# Side-chain changes in an antibody against an insect SCP2 domain

The target was an SCP2 (sterol carrier protein 2) domain-containing protein from Diptera, and the binder was an antibody Fv.

Target sequence: MSLKSESVIERVRARLDKIDPANRQVTNVYKVKITVGGNVTKTWILDLKNVKLYEGDDSAECTLICDDQAFLDIADKKMEAKEAREKGLLSVEGEMDLAMKLVPYIATI

Starting antibody: VH: QVQLVQSGAEVKKPGASVKVSCKASGYTFTNYNINWMRQAPGQGLEWMGWIIPALDLTKYADKFQGRVTFTLDTSISTAYMELSRLRSDDTAVYYCARESIDYDAFDYWGQGTLVTVSS VL: DVVMTQSPLSLPVTLGQPASISCRSSQSVVKSNGTTLLHWYLQKPGQSPQLLIYKVSNRFSGVPDRFSGSGSGTDFTLKISRVEAEDVGVYYCMQDLKGTYTFGQGTKLEIK

Structure prediction before any mutation:
Amino acid sequence: MSLKSESVIERVRARLDKIDPANRQVTNVYKVKITVGGNVTKTWILDLKNVKLYEGDDSAECTLICDDQAFLDIADKKMEAKEAREKGLLSVEGEMDLAMKLVPYIATI
Amino acid sequence: QVQLVQSGAEVKKPGASVKVSCKASGYTFTNYNINWMRQAPGQGLEWMGWIIPALDLTKYADKFQGRVTFTLDTSISTAYMELSRLRSDDTAVYYCARESIDYDAFDYWGQGTLVTVSS
Amino acid sequence: DVVMTQSPLSLPVTLGQPASISCRSSQSVVKSNGTTLLHWYLQKPGQSPQLLIYKVSNRFSGVPDRFSGSGSGTDFTLKISRVEAEDVGVYYCMQDLKGTYTFGQGTKLEIK
């Protein structure tokens, strides 16, 4: 069954395909856990050091745990990230100060 | 041009609280983390913690856990640091600084706020 | 907690001569992605700190090329090839390993 968040993942993949590896600014490794009904249903690794995006549960510096619909809504600017946190739809773990570096890769322009 | 402007100097008695403001301009406030530092007279810099404005998420250095609170008013692009149960060894200049996304370093600093706690 | 130790703590230098400041961490400050978040700040007399060198060896915008940083693992060095009067102040190294920041004690550079 296809998750709503997968449309965002495909947008990120398209953006990664355009990155010049020699001229990138962010080199951190992120984990994104997508939840449905509070249960982790899919886990993605966004490895900006090696410019890779894949399904997996490898080590990461910063982990985002986010409801499937909320992930799409945040990426589409229909919901603010702090609103999602207040509603229990988004949490951040690990080196949480790195969370803001993801915005250029995920957010709709 | 990026600027962080802090509130003025304060004199407090032991046991009181102080709230220092840090008003940001020249950039999108919610896109950057804010870090707080302090520097006692004649001493080095000490990190107190950070706040992520977009998430309203905070981290405090262990030494200050339970005594410090970071808050925001995003409508006026302002961060606040409140330190409670003040002691004489809390006398210091308090700084806010913006954390650069590109450099992972504090690229812009406020001018500092002297807080004097006299017994 | 990562402890950052600077040496010397006081550094009197003759104008035009080189200066070297050491910063040592109590454990490796290399992140899992291979970057080393070791930075140098200068606090001139009566001023706020200013970013000088980021990520070991990169000069921040407007920083003269007489400043250079180097090092790896636990040992880091800031060098000034020819000290000028405007270089007077306290130099701090800082590390960020896991979103917890630690400064060295500072090195006061002054002209003798």
């Amino acid at each position: 069954m296809s998750l709503k968040s997968e449309s965002v993942i495909e947008r990120v993949r398209a953006r990664l395909d355009k990155i010049d590896p020699a001229n990138r600014q962010v080199t951190n490794v992120y984990k994104v856990k997508i939840t449905v009904g509070g249960n982790v249903t899919k886990t993605w690794i966004l490895d900006l050091k090696n410019v890779k995006l894949y399904e997996g549960d490898d080590s990461a510096e910063c982990t985002l745990i986010c409801d499937d619909q909320a992930f799409l809504d945040i990426a589409d600017k229909k919901m603010e990230a702090k609103e999602a946190r207040e509603k229990g739809l988004l949490s951040v773990e690990g080196e949480m100060d790195l969370a803001m570096k993801l915005v250029p890769y995920i957010a709709t322009i | 041009q990026v600027q962080l402007v802090q509130s003025g100097a304060e004199v407090k008695k032991p046991g009181a609280s102080v709230k220092v403001s840090c008003k940001a301009s020249g950039y999108t406030f919610t896109n950057y983390n804010i870090n707080w530092m302090r520097q006692a007279p004649g001493q080095g810099l000490e990190w107190m913690g950070w706040i992520i404005p977009a998430l309203d998420l905070t981290k405090y250095a262990d030494k200050f856990q339970g005594r410090v609170t970071f808050t925001l008013d995003t409508s006026i692009s302002t961060a606040y640091m409140e330190l409670s149960r003040l002691r004489s060894d809390d006398t210091a200049v308090y700084y806010c600084a913006r954390e650069s996304i590109d450099y992972d370093a504090f690229d812009y600093w406020g001018q500092g706020t002297l807080v004097t706690v006299s017994s | 907690d990562v402890v950052m130790t600077q040496s010397p703590l006081s550094l009197p230098v003759t104008l035009g001569q080189p200066a070297s400041i050491s910063c040592r961490s109590s454990q490796s400050v290399v992140k899992s992605n291979g970057t080393t978040l070791l930075h140098w700040y200068l606090q001139k007399p009566g001023q706020s700190p200013q970013l000088l060198i980021y990520k070991v060896s990169n000069r921040f915008s407007g920083v003269p090329d007489r400043f250079s940083g180097s090092g790896s693992g636990t040992d880091f060095t800031l060098k000034i090839s020819r000290v000028e009067a405007e270089d007077v102040g306290v130099y701090y190294c800082m590390q960020d390993l896991k979103g917890t920041y630690t400064f060295g004690q500072g090195t006061k550079l002054e002209i003798k």

The site on the target combined helical residues, including Lys82, Arg85, Met96, Asp97, Met100 and Lys101, with Val92 on a strand and Thr27, Lys49, Glu61 and Glu95 in loops. Numbering is sequential along each chain.

All structures were modeled, and the effects on binding are estimates that no experiment has tested. Each mutant was built on and compared with the template, the best design up to that point.

## Heavy-chain D104N and light-chain N33D

Heavy-chain D104N and light-chain N33D were assessed together, and the mutant was predicted to underperform the starting antibody. The changes removed a negative charge from CDR-H3 and added one to CDR-L1. Neither antibody could be placed reliably on the target, so contacts offered no explanation.

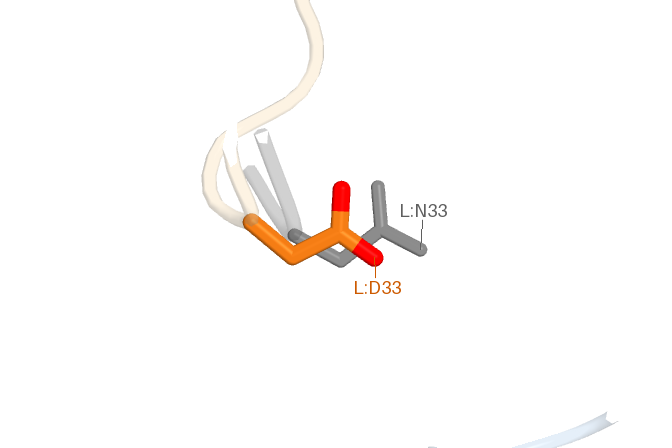
Light-chain N33D is shown with the old side chain gray and the new one orange; target residues, otherwise blue, are too distant to appear. Each close-up shows one of several predicted models, with close polar atoms joined by dashes; the text counts only contacts that most of the models share.

## Heavy-chain I101T and light-chain K31R

With heavy-chain I101T and light-chain K31R in place, predicted binding rose, and a defined pose emerged. The CDR-H3 threonine lay against target Met100 and made a backbone hydrogen bond to target Lys101. The CDR-L1 arginine met the target's Glu61 and Leu98 and formed a salt bridge with its Glu95, despite the like charge of target Lys101 nearby. Either change could have been responsible, and both entered the template.

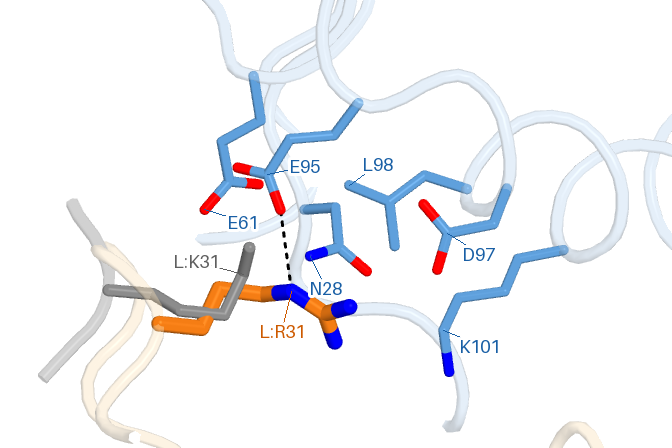
Light-chain K31R is shown with target Glu61, Glu95, Leu98 and Lys101.

## Heavy-chain E99M and light-chain D96S

All told, the mutant with heavy-chain E99M and light-chain D96S was predicted to bind far more strongly. The old carboxylates, in CDR-H3 and CDR-L3, had both lain near target Asp97. The methionine made no lasting contact and the serine only grazed that aspartate, suggesting that the benefit came from relieving charge repulsion. Both changes were carried forward.

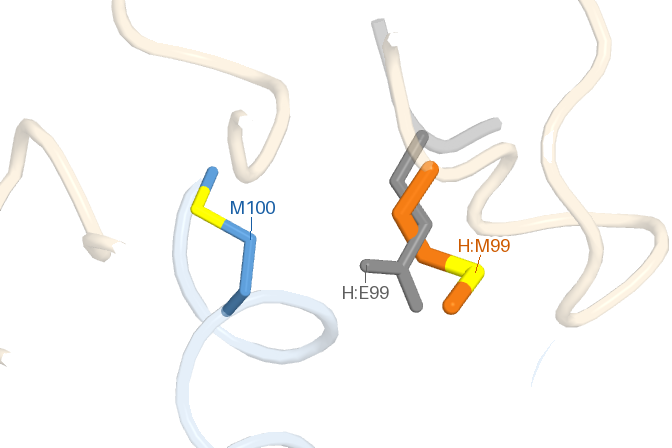
Heavy-chain E99M is shown with target Met100.

## Heavy-chain N33Y and L57K

Heavy-chain N33Y with L57K was computed to be highly unfavorable for binding. The CDR-H1 asparagine had rested on target Met100, and the CDR-H2 leucine on target Arg85, Val92 and Met96. The mutant had no reliable pose. Plausibly the tyrosine was too bulky, or the lysine ill suited to a nonpolar patch bordered by arginine.

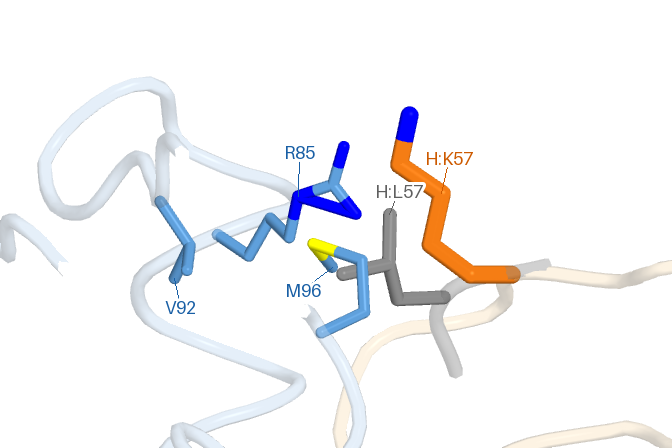
Heavy-chain L57K is shown with target Arg85, Val92 and Met96.

## Light-chain R31P and N33D

On assessment, light-chain R31P with N33D fell short of the template in predicted binding. Proline gave up the salt bridge to target Glu95. Aspartate kept one hydrogen bond to target Thr27 but lost the asparagine's bonds to that residue's backbone and to target Glu61. A thinner polar network around CDR-L1 may explain the decline.

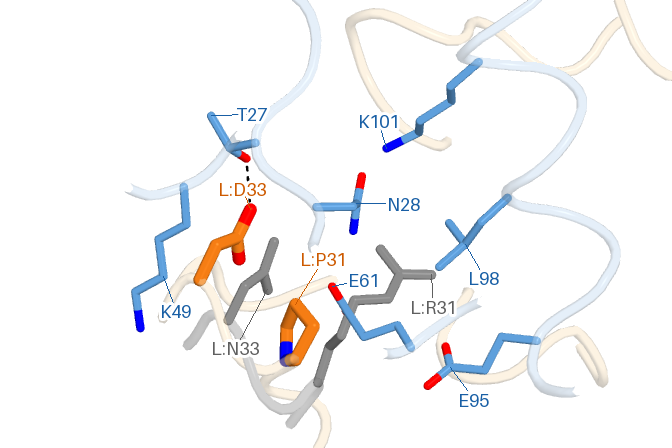
Light-chain R31P and N33D are shown with target Thr27, Lys49, Glu61 and Glu95.

## Heavy-chain N33W and light-chain Y101F

With heavy-chain N33W and light-chain Y101F in place, modeled binding fell sharply. The tryptophan spread from target Met100 onto Asp97, while the CDR-L3 phenylalanine lacked the hydroxyl that had bonded to that aspartate. Heavy-chain Ala54 also lost its backbone hydrogen bond with target Lys82, suggesting that CDR-H2 had shifted.

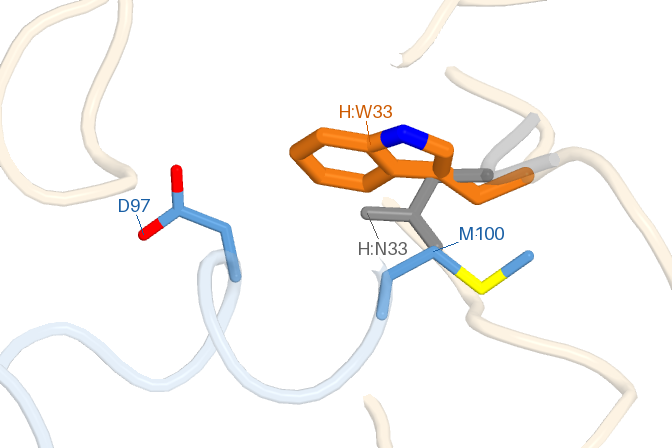
Heavy-chain N33W is shown with target Asp97 and Met100.

## Heavy-chain Y32E and W50M

Overall, the heavy-chain Y32E and W50M mutant was expected to bind far more weakly. The CDR-H1 glutamate, like the tyrosine before it, only brushed target Met100. The CDR-H2 tryptophan had covered target Met96 and Asp97, whereas methionine scarcely reached the latter. Losing the broad ring probably mattered, although the added charge may have contributed.

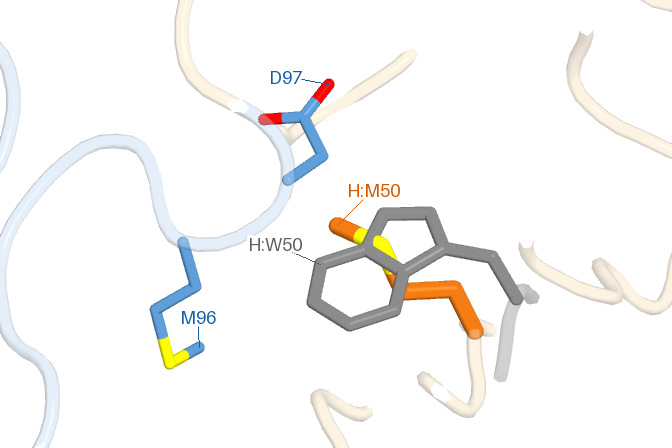
Heavy-chain W50M is shown with target Met96 and Asp97.

## Light-chain R31K and K98W

Light-chain R31K with K98W was predicted to be unfavorable for binding. The new lysine formed salt bridges with target Glu61 and Glu95 but no longer reached target Leu98. In CDR-L3, tryptophan lost the old lysine's packing and backbone hydrogen bond to target Glu95. The extra salt bridge apparently did not compensate.

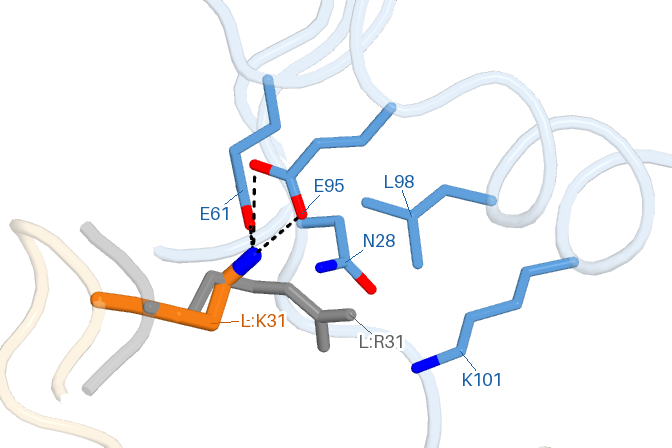
Light-chain R31K is shown with target Glu61, Glu95 and Leu98.

## Heavy-chain L57I and light-chain R31T

When heavy-chain L57I and light-chain R31T were assessed, the mutant outperformed the template in predicted binding. Isoleucine retained target Arg85 and Met96 but released Val92. Threonine only skimmed target Glu61, giving up the arginine's salt bridge but also removing a positive charge near target Lys101. Heavy-chain Ile52 and Ala54 gained contact with target Met96 and Met100, respectively, while some neighboring contacts lapsed. Repacking or reduced repulsion may have helped, and both changes joined the template.

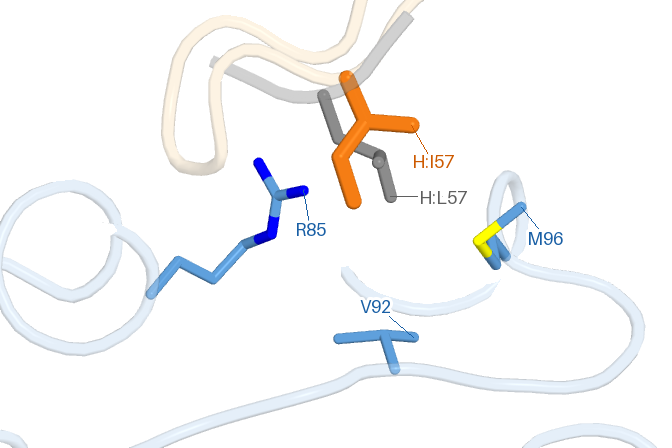
Heavy-chain L57I is shown with target Arg85, Val92 and Met96.

## Heavy-chain Y32F and L55D

With heavy-chain Y32F and L55D in place, predicted binding dropped steeply, and no dependable pose remained. The tyrosine had been peripheral, but the CDR-H2 leucine had nestled among target Ala81, Arg85, Val92 and Met100. Placing a carboxylate in this largely nonpolar setting was the likelier cause.

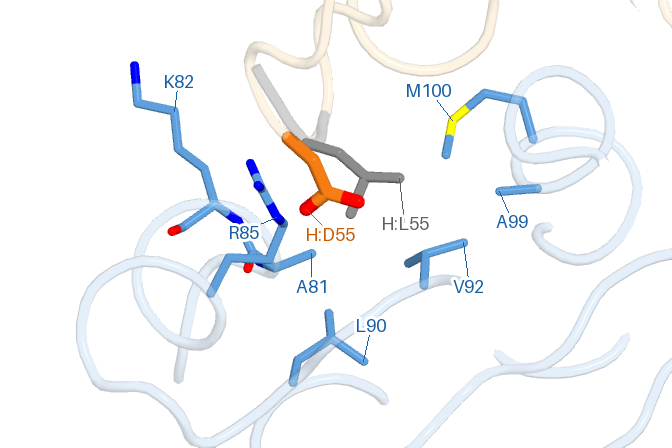
Heavy-chain L55D is shown with target Ala81, Arg85, Val92 and Met100.

## Heavy-chain N33E and light-chain N33D

Taken together, heavy-chain N33E and light-chain N33D gave much weaker computed binding and an uncertain pose. The heavy-chain asparagine had hydrogen-bonded to the backbone of target Asp97, and the light-chain one to target Glu61 and the Thr27 backbone. Carboxylates cannot donate hydrogen bonds as amides do, and the acidic neighbors may also have repelled them.

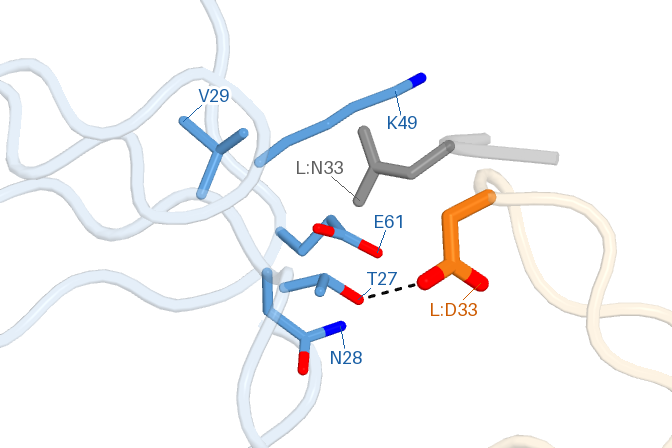
Light-chain N33D is shown with target Thr27, Lys49 and Glu61.

## Heavy-chain D56Y and light-chain T35L

Heavy-chain D56Y with light-chain T35L was strongly unfavorable for modeled binding. Their own contacts did not explain this: the CDR-H2 tyrosine still engaged target Lys82 and Arg85, and the CDR-L1 leucine stayed at the edge of target Thr27. However, heavy-chain Leu55 lost its packing against target Arg85, Val92 and Met100, pointing to an indirect effect.

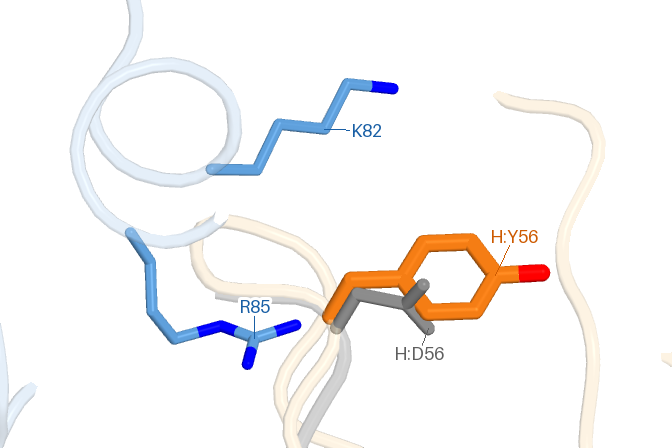
Heavy-chain D56Y is shown with target Lys82 and Arg85.

## Heavy-chain I52F and light-chain K55R

Assessed together, heavy-chain I52F and light-chain K55R were predicted to underperform the template. The CDR-H2 phenylalanine kept target Met100 and exchanged Met96 for Ala99 and Val103. Heavy-chain Ala54 lost its backbone bond with target Lys82, perhaps displaced by the larger ring. The CDR-L2 change removed only a glancing contact with target Gln25.

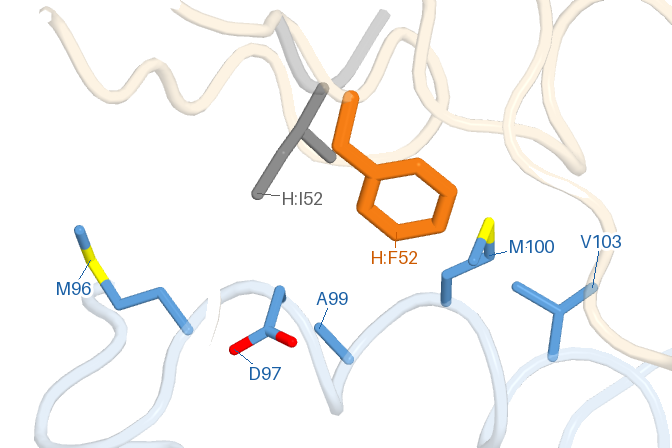
Heavy-chain I52F is shown with target Met96, Ala99, Met100 and Val103.

## Light-chain T31N and G99S

With light-chain T31N and G99S in place, predicted binding stayed about level. The asparagine remained at the margin, near target Asn28 and Glu61. The CDR-L3 serine hydrogen-bonded to target Asp97, which glycine had hardly contacted, but the cost of displacing water may have offset the gain. Neither change was kept.

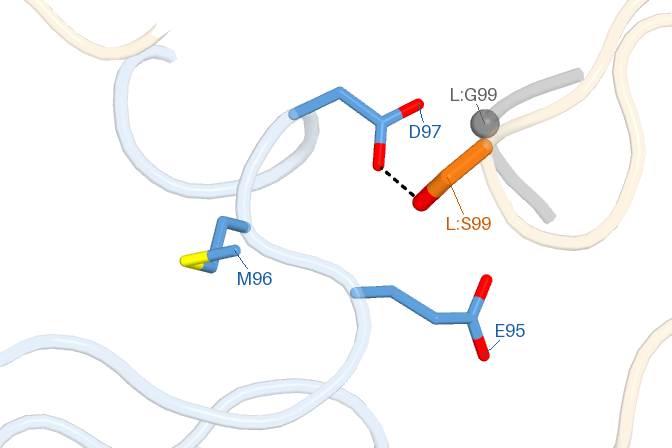
Light-chain G99S is shown with target Glu95, Met96 and Asp97.

## Heavy-chain T30F and A54V

All told, the heavy-chain T30F and A54V mutant was predicted to bind far more weakly. The CDR-H1 phenylalanine lost threonine's faint contact with target Met100. Valine preserved the backbone bond with target Lys82 but lay against target Val103 instead of Met100, and heavy-chain Leu55 lost packing on target Arg85 and Met100. The loop seemed to have little room for a branched residue here.

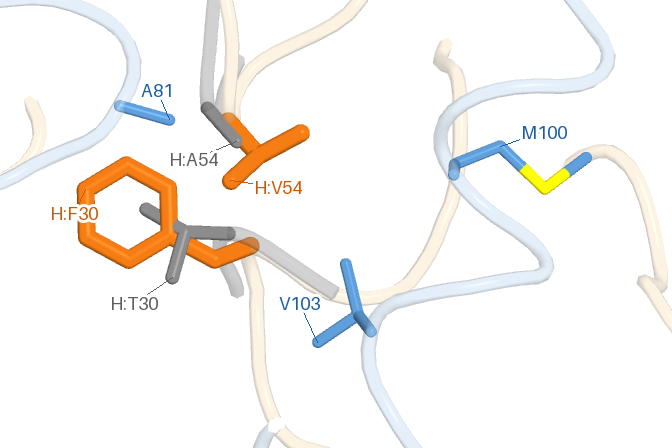
Heavy-chain T30F and A54V are shown with target Ala81, Met100 and Val103.

## Heavy-chain T101V and light-chain N33D

Heavy-chain T101V with light-chain N33D was computed to be unfavorable for binding. Valine reproduced threonine's packing against target Met100 and Lys101. Aspartate still met target Thr27 and Lys49 but lost the hydrogen bonds to target Glu61 and the Thr27 backbone, making it the more probable cause.

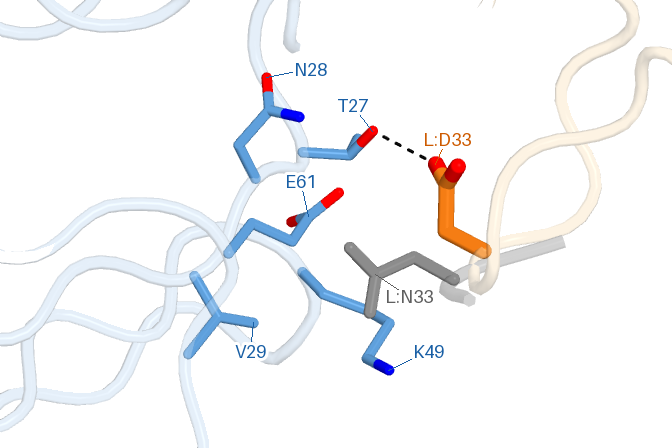
Light-chain N33D is shown with target Thr27, Asn28, Lys49 and Glu61.

## Heavy-chain T101K and light-chain V29D

Heavy-chain T101K and light-chain V29D were assessed, and the mutant was predicted to perform much like the template. Lysine maintained contact with target Met100 and Lys101, presumably through its aliphatic stem. The CDR-L1 position had no persistent target contact before or after. The template was retained.

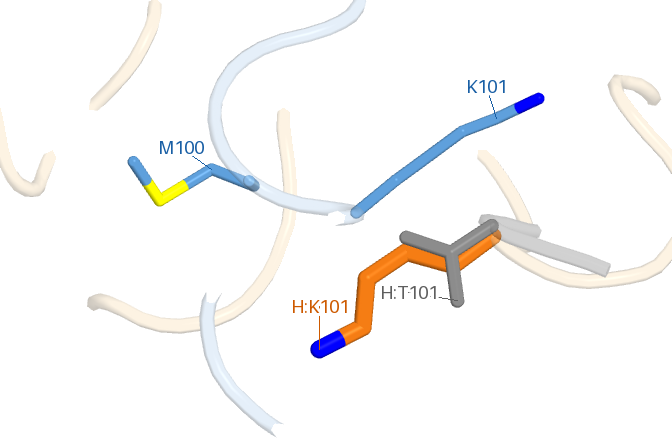
Heavy-chain T101K is shown with target Met100 and Lys101.

## The resulting antibody and the target's preferences

The best design carried heavy-chain L57I, E99M and I101T with light-chain K31T and D96S. It had a confidently modeled interface and was predicted to bind far better than the starting antibody.

Final sequence: VH: QVQLVQSGAEVKKPGASVKVSCKASGYTFTNYNINWMRQAPGQGLEWMGWIIPALDITKYADKFQGRVTFTLDTSISTAYMELSRLRSDDTAVYYCARMSTDYDAFDYWGQGTLVTVSS VL: DVVMTQSPLSLPVTLGQPASISCRSSQSVVTSNGTTLLHWYLQKPGQSPQLLIYKVSNRFSGVPDRFSGSGSGTDFTLKISRVEAEDVGVYYCMQSLKGTYTFGQGTKLEIK

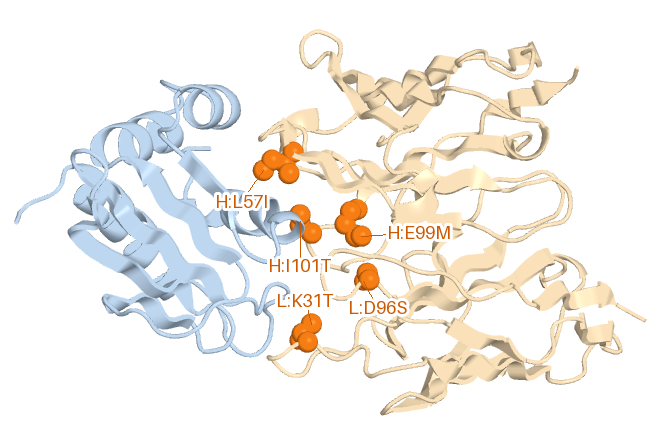
The final complex is shown with the target pale blue, the antibody pale orange and side chains differing from the start as orange spheres.

Because changes came in pairs, preferences at single positions remained inferences. The predictions favored a closely fitted, largely nonpolar CDR-H2 against target Arg85, Val92, Met96, Asp97 and Met100: on the heavy chain, broad Trp50, aliphatic Ile52, Leu55 and Ile57, and small Ala54, whose backbone bonded to target Lys82 beside heavy-chain Asp56.

Around this core they favored hydrogen-bond donors, with heavy-chain Asn33 and light-chain Tyr101 facing target Asp97, and light-chain Asn33 facing target Thr27 and Glu61. Heavy-chain Asp104 paired with target Lys101, and light-chain Lys98 rested on target Glu95. Heavy-chain position 101 and light-chain position 31 were more permissive. The predictions disfavored carboxylates near target Asp97 or Glu61, charge in the nonpolar patch, and extra bulk at heavy-chain positions 33, 52, 54 and 56.